The chemical problem at this site on the tail assembly chaperone is how to cover a mixed surface. Its helices expose valine, leucine, methionine and phenylalanine side chains, with charged and polar groups close by. A binder has to bury the greasy parts while leaving the polar ones a partner or access to water.

Target sequence: MDFNAKYNSRAAAEAGAPMQILDPITGEPIMDGDKPCRVIVRGVASKSMQAKLRAKQKAAMMSKKAKGDDEEDEARVMEDVHMQLIEGAAPFVVGFENVERDGKPATVDDVEWFLDLTFPEMGVKEDKDGNTITDKDGSPVFEMKNSPFARQIGEFAGKQANFLGNAKSG

Starting binder, an 80-residue minibinder: SKEETIELLYEFYDEFSDLKRELMRVSSKSKLSAYVYEMFEFAFSILKSLLKNPEDFDDEIEEYIKEILENMKEFLERLQ

Modelled complex:
Amino acid sequence: MDFNAKYNSRAAAEAGAPMQILDPITGEPIMDGDKPCRVIVRGVASKSMQAKLRAKQKAAMMSKKAKGDDEEDEARVMEDVHMQLIEGAAPFVVGFENVERDGKPATVDDVEWFLDLTFPEMGVKEDKDGNTITDKDGSPVFEMKNSPFARQIGEFAGKQANFLGNAKSG
Amino acid sequence: SKEETIELLYEFYDEFSDLKRELMRVSSKSKLSAYVYEMFEFAFSILKSLLKNPEDFDDEIEEYIKEILENMKEFLERLQ
């Protein structure tokens, strides 16, 4: 048996799959010239949560649990939800392709920076005529108006888990 | 056993479903409630993937899911 061929296949499954990064507003592929900007995303397929990443996320979450200012309770909760989304998506990122931070190729140490570049942008839902869509009580219905990078990663990881599981020898 | 893993995954699924329903019940009709809903959908996509491939579930993934569950419970408390 060729052990390199077998283990190399497992290494590829653990390396993750490239996700094309989309512009959070337009949905168009983000390119560097002709080269696509990609995130290497691991599916749920493995035991790849590293103690370092888990400890880092736990410490950050514990600091965010401190009592906030009452005057900004909604903004504080929205920030906490954003940080939770980043922390949820970060373990699934194992690398980047054609993504730079300050002129240097991004690495896994840059994942939280990358995920923090975009925020959920909420707005009122409108019909084709520009009228606000309301619920049965007459209140506006809100929806996300963009696709933040963390959401793109979560959707990719959820859809790609079967791919990594399908690479498993029966 | 694989059977025990699947049972545990369904227990997580039920707990997430209960939390989602509770959050939708107490959430305001604001940006905040829609924003929190999107966070739940992210967590749900991960769990649904595990239900399709239970062999991907291990102790580290279990701890990750538990941490998400605890954070969701805290968000629910803060919204009340």

The binder lays its second helix along the target, with its third helix and the connecting loop alongside. Each variant is made from the best design so far, the working design, and compared with it. Every structure and outcome here is computed, and nothing is measured in a lab.

## D56Y

The binder is changed by D56Y, and the predicted result is no net effect on binding. The loop aspartate rests against target A45. Tyrosine keeps that contact and adds a hydrogen bond from its own backbone to target Q50. Such a bond needs no aromatic ring, and the larger side chain seems to offer little more. The aspartate stays.

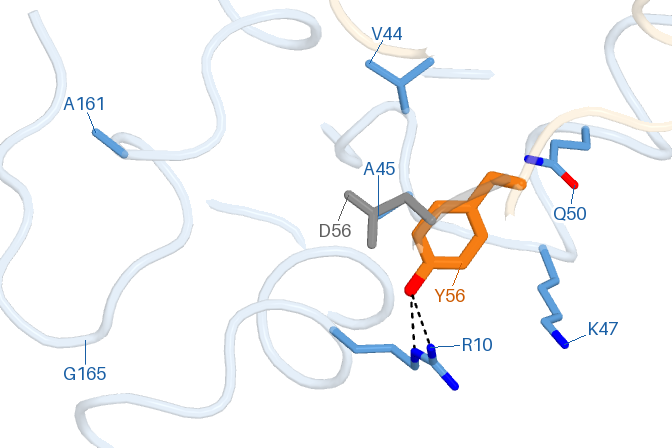
D56Y is shown near target A45, K47 and Q50, with the old side chain in gray, the new one in orange and target residues in blue. The close-ups each come from a single predicted structure, whose polar contacts are dashed; the discussion ignores those that don't recur across predictions.

## E67F

The E67F variant shows essentially unchanged predicted binding. On helix 3, the glutamate only grazes target K58 and M61. Phenylalanine could in principle pack against methionine, but it finds no lasting partner here, and the edit is set aside.

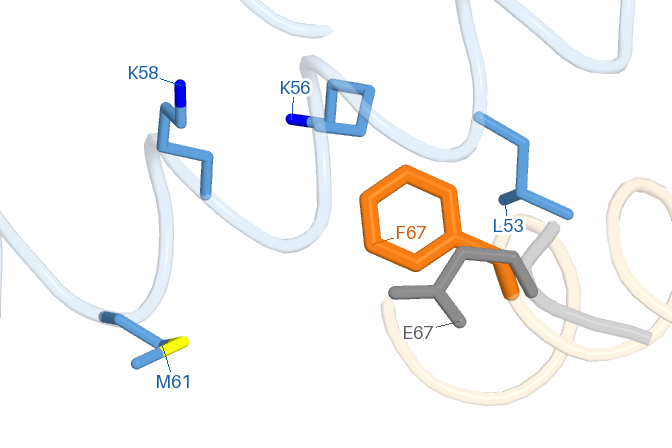
E67F is shown with target K56, K58 and M61.

## E55D

Grafting E55D onto the working design leaves its predicted grip about the same. This loop glutamate has no regular partner on the target, so shortening it while keeping the charge plausibly matters little. The variant's position on the target is uncertain, however, and E55 is retained.

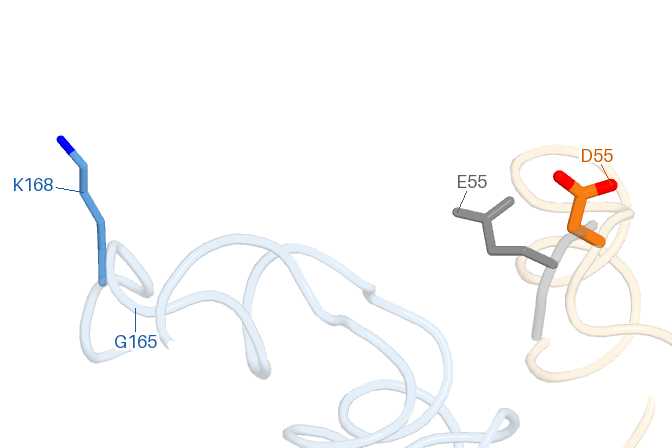
E55D is shown with target G165 and K168.

## K31P+L50F

The binder is changed by K31P+L50F, with no net effect expected on binding. Beforehand, K31 on helix 2 leans on target M122, while L50 makes no consistent contact. Proline restricts the backbone and phenylalanine adds bulk, but the variant cannot be placed reliably and their effects cannot be separated. Neither is carried forward from this variant.

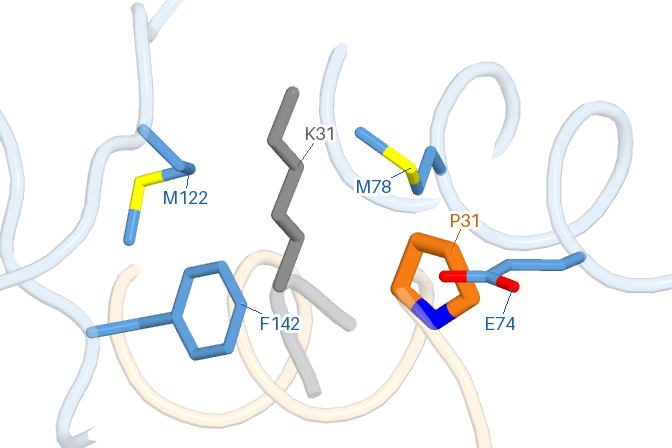
K31P is shown near target M78 and M122, with the variant laid onto the earlier design's pose.

## E60D+F75L

The E60D+F75L variant shows improved predicted binding. Both positions lie on helix 3. E60 hydrogen-bonds to target R54 through its backbone, whereas the shorter aspartate forms a salt bridge with that arginine. F75 touches target V81 and Q84, and leucine keeps only V81.

On helix 2, binder L32 trades target E74 for V81, and binder Y35 reaches target L85. Charge pairing, reseated packing or both could explain the gain, so neither edit takes the credit alone. Both enter the working design.

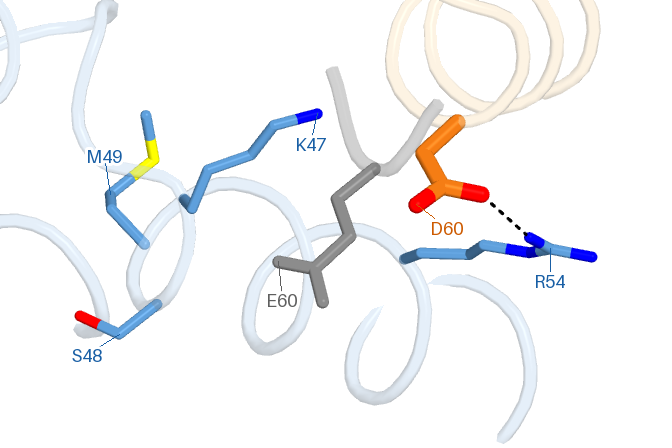
E60D is shown with target K47 and R54.

## Y35W

Grafting Y35W onto the working design loosens its predicted grip. The tyrosine on helix 2 nestles among target M78, V81, H82, L85, F119 and P120. With tryptophan, no dependable arrangement emerges. Its fused rings may be too broad for a space that tyrosine already fills, and Y35 stays.

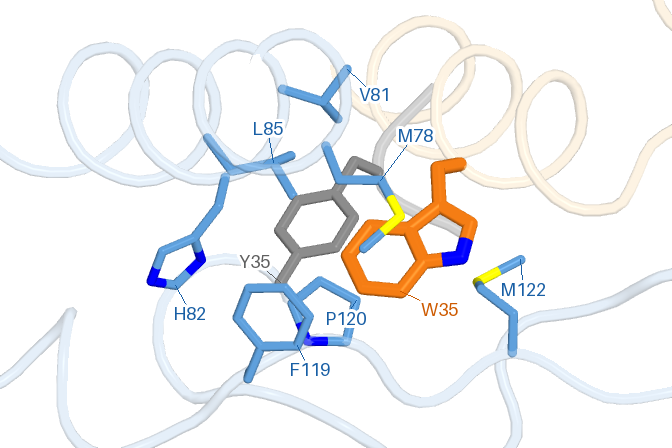
Y35W is shown among target M78, V81, H82, L85, F119 and P120.

## Y64L

The binder is changed by Y64L, and the prediction is impaired binding. The tyrosine on helix 3 lies against target L53 and Q57, where a flat ring can cover both a greasy side chain and the stem of a polar one. Leucine probably lacks that reach, although the variant's placement is too uncertain to show it. Y64 is kept.

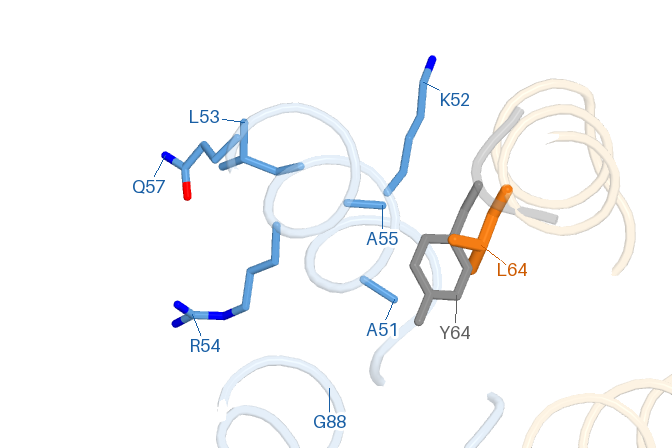
Y64L is shown with target L53, R54 and Q57.

## L32Y+E55Y

The L32Y+E55Y variant shows sharply reduced predicted binding. L32 on helix 2 fits against target V77, M78 and V81, while loop residue E55 only brushes target R10. The variant has no well-defined position on the target. Crowding at the closely packed position 32 is a reasonable suspicion, but the loss of charge at 55 could also contribute. Both edits are dropped.

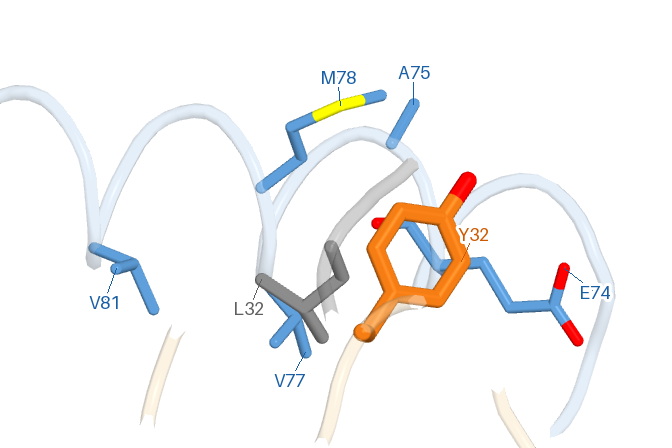
L32Y is shown with target V77, M78 and V81.

## F42Y

Grafting F42Y onto the working design weakens its predicted hold. The phenylalanine on helix 2 sits against target G88, A89, F92 and G154, where glycines let a ring approach the backbone closely. Tyrosine hydrogen-bonds to the backbone of G88 and touches target L85, but leaves A89 and F92, and the whole binder shifts.

Binder E67 gains a salt bridge with target K58. Meanwhile binder Y35 loses target L85, binder D56 loses target A45, and the bridge from binder D60 to target R54 breaks. Accommodating the hydroxyl apparently costs more than the new bonds repay, so F42 remains.

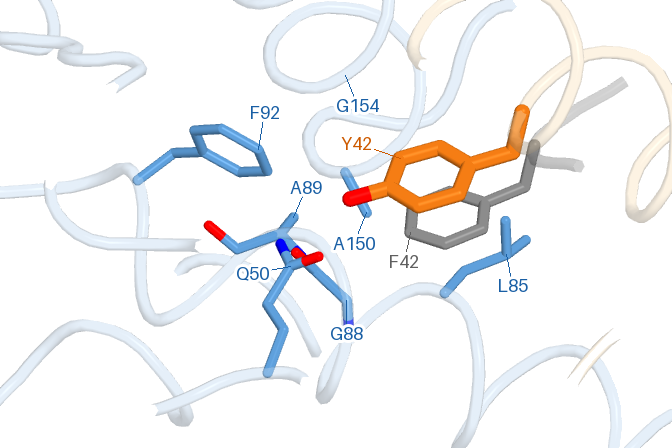
F42Y is shown among target L85, G88, A89, F92 and G154.

## E70H

The binder is changed by E70H, and weaker binding is predicted. E70 on helix 3 has no persistent target contact, and the histidine variant cannot be positioned with confidence. The contacts do not explain this loss. The glutamate stays.

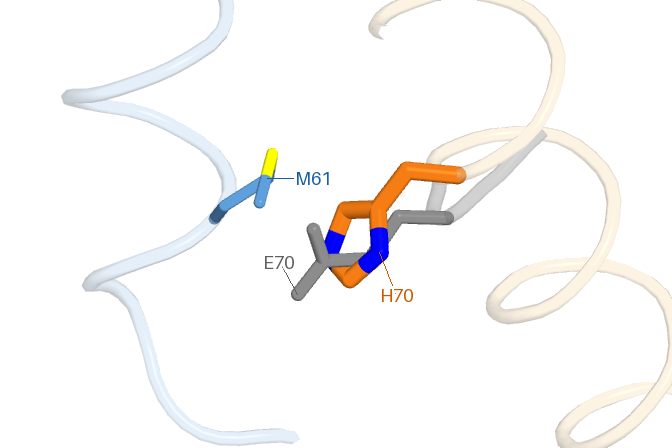
E70H is shown with target M61.

## S49G

The S49G variant shows greatly improved predicted binding. The serine on helix 2 presses on target V44 and G158, whereas glycine hardly meets either. Elsewhere, binder F42 gains target L85, the backbone of binder D56 bonds to target Q50, and binder L32 swaps target V81 for E74. Binder Y35 loses target L85, and binder E38 loses its salt bridge with target R151.

Glycine usually destabilizes a helix, so the gain is instructive. One reading is that even serine is an obstacle here, and removing it lets neighboring residues settle. G49 joins the working design.

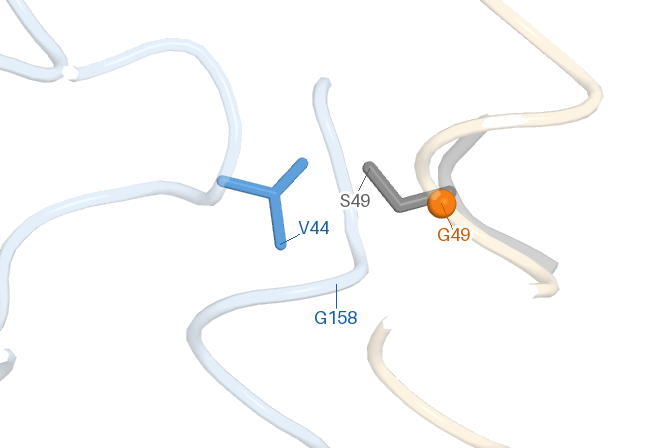
S49G is shown with target V44 and G158.

## A34L

Grafting A34L onto the working design greatly loosens its predicted grip. The alanine on helix 2 tucks against target P120, E121 and M122. The leucine variant has no trustworthy placement, but if a methyl group already reaches this surface, a longer branched chain probably collides with it. A34 is kept.

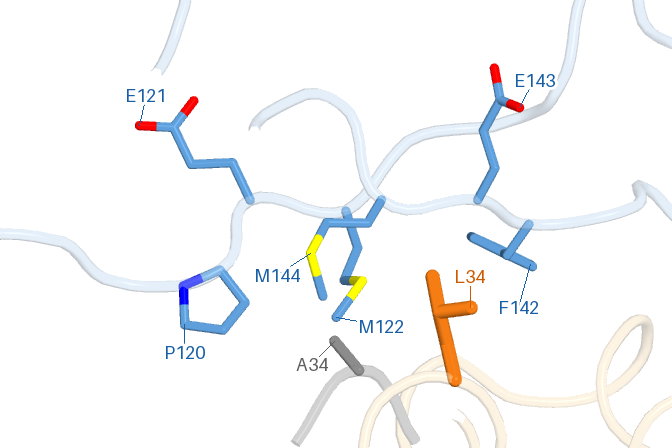
A34L is shown with target P120, E121 and M122.

## L50F

The binder is changed by L50F, and binding is predicted to improve. Leucine on helix 2 only skims target V44, while phenylalanine packs against it. The backbone of binder Y64 gains a hydrogen bond to target Q57, and binder R78 reaches target V77 and the backbone of E72. Lost are the hydrogen bond from binder S30 to target E74 and the salt bridge from binder D60 to target R54.

The ring plausibly closes a nonpolar gap. The same edit brought no gain alongside K31P, before position 49 became glycine, so its value may depend on context. F50 is carried forward.

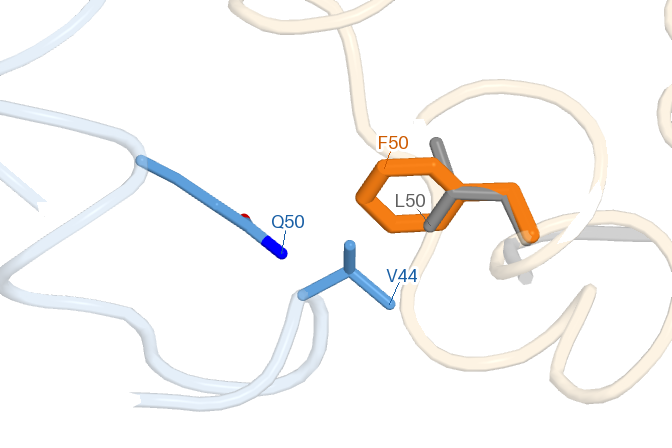
L50F is shown with target V44 and Q50.

## M39L

The M39L variant shows stronger predicted binding. On helix 2, methionine and leucine both touch target V81, Q84 and L85, so the contacts alone do not account for the gain. Leucine may fit more snugly, or its less flexible side chain may give up less freedom on burial. L39 enters the working design.

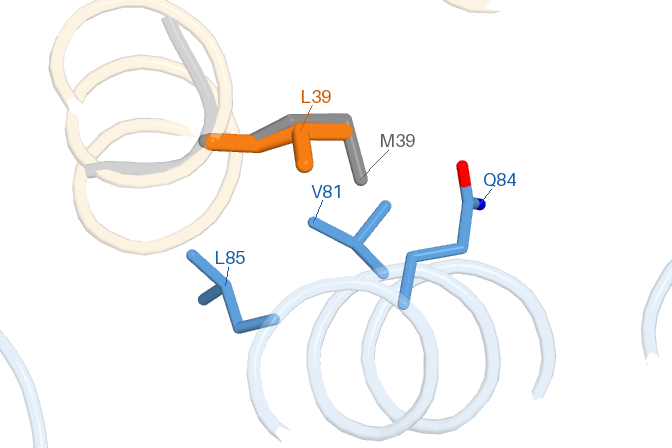
M39L is shown with target V81, Q84 and L85.

## E67N

Grafting E67N onto the working design leaves its predicted grip essentially unchanged. The glutamate now rests on target Q57 and M61, which the shorter asparagine scarcely reaches. Binder D60 recovers its salt bridge with target R54, while binder Y64 loses its backbone bond to target Q57. As with phenylalanine earlier, position 67 appears tolerant. E67 stays.

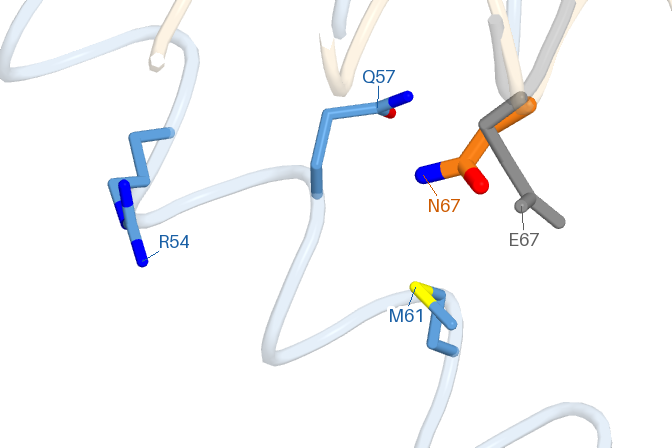
E67N is shown with target R54, Q57 and M61.

## What this target wants

The best design overall carries M39L+S49G+L50F+E60D+F75L. Its modelled interface is confident, and its predicted binding is far better than that of the start.

Final binder: SKEETIELLYEFYDEFSDLKRELMRVSSKSKLSAYVYELFEFAFSILKGFLKNPEDFDDDIEEYIKEILENMKELLERLQ

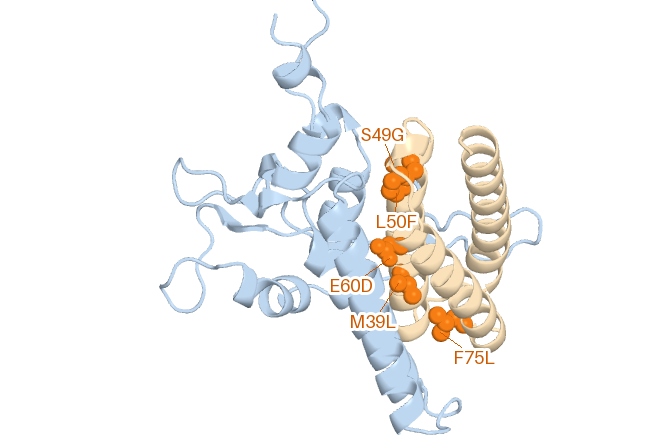
The final complex is shown with the target in pale blue, the binder in pale orange and the side chains that differ from the start as orange spheres.

The predictions favor a closely fitted, largely nonpolar face on binder helix 2. L32, Y35 and L39 cover the target stretch from V77 to L85, and F42 lies over target G88, A89, F92 and G154. Binder I46 and F50 meet target V44. Between these larger residues the target appears to want small ones, alanine at binder position 34 and glycine at 49.

On helix 3, the predictions favor tyrosine over leucine at 64, against target L53 and Q57, and favor D60 and L75 as a pair. Acidic residues complete the modelled interface, with binder E38, D56 and D58 pairing with target R151, R10 and K47 respectively. Individual salt bridges come and go without tracking the outcome, and the edits tried at binder positions 56 and 67 change little.

The predictions argue against extra bulk at binder positions 34 and 35, and possibly 32, against a hydroxyl on the ring at 42, and, for unclear reasons, against histidine at 70. They favor side chains sized to the available space over new polar bonds that disturb the packing.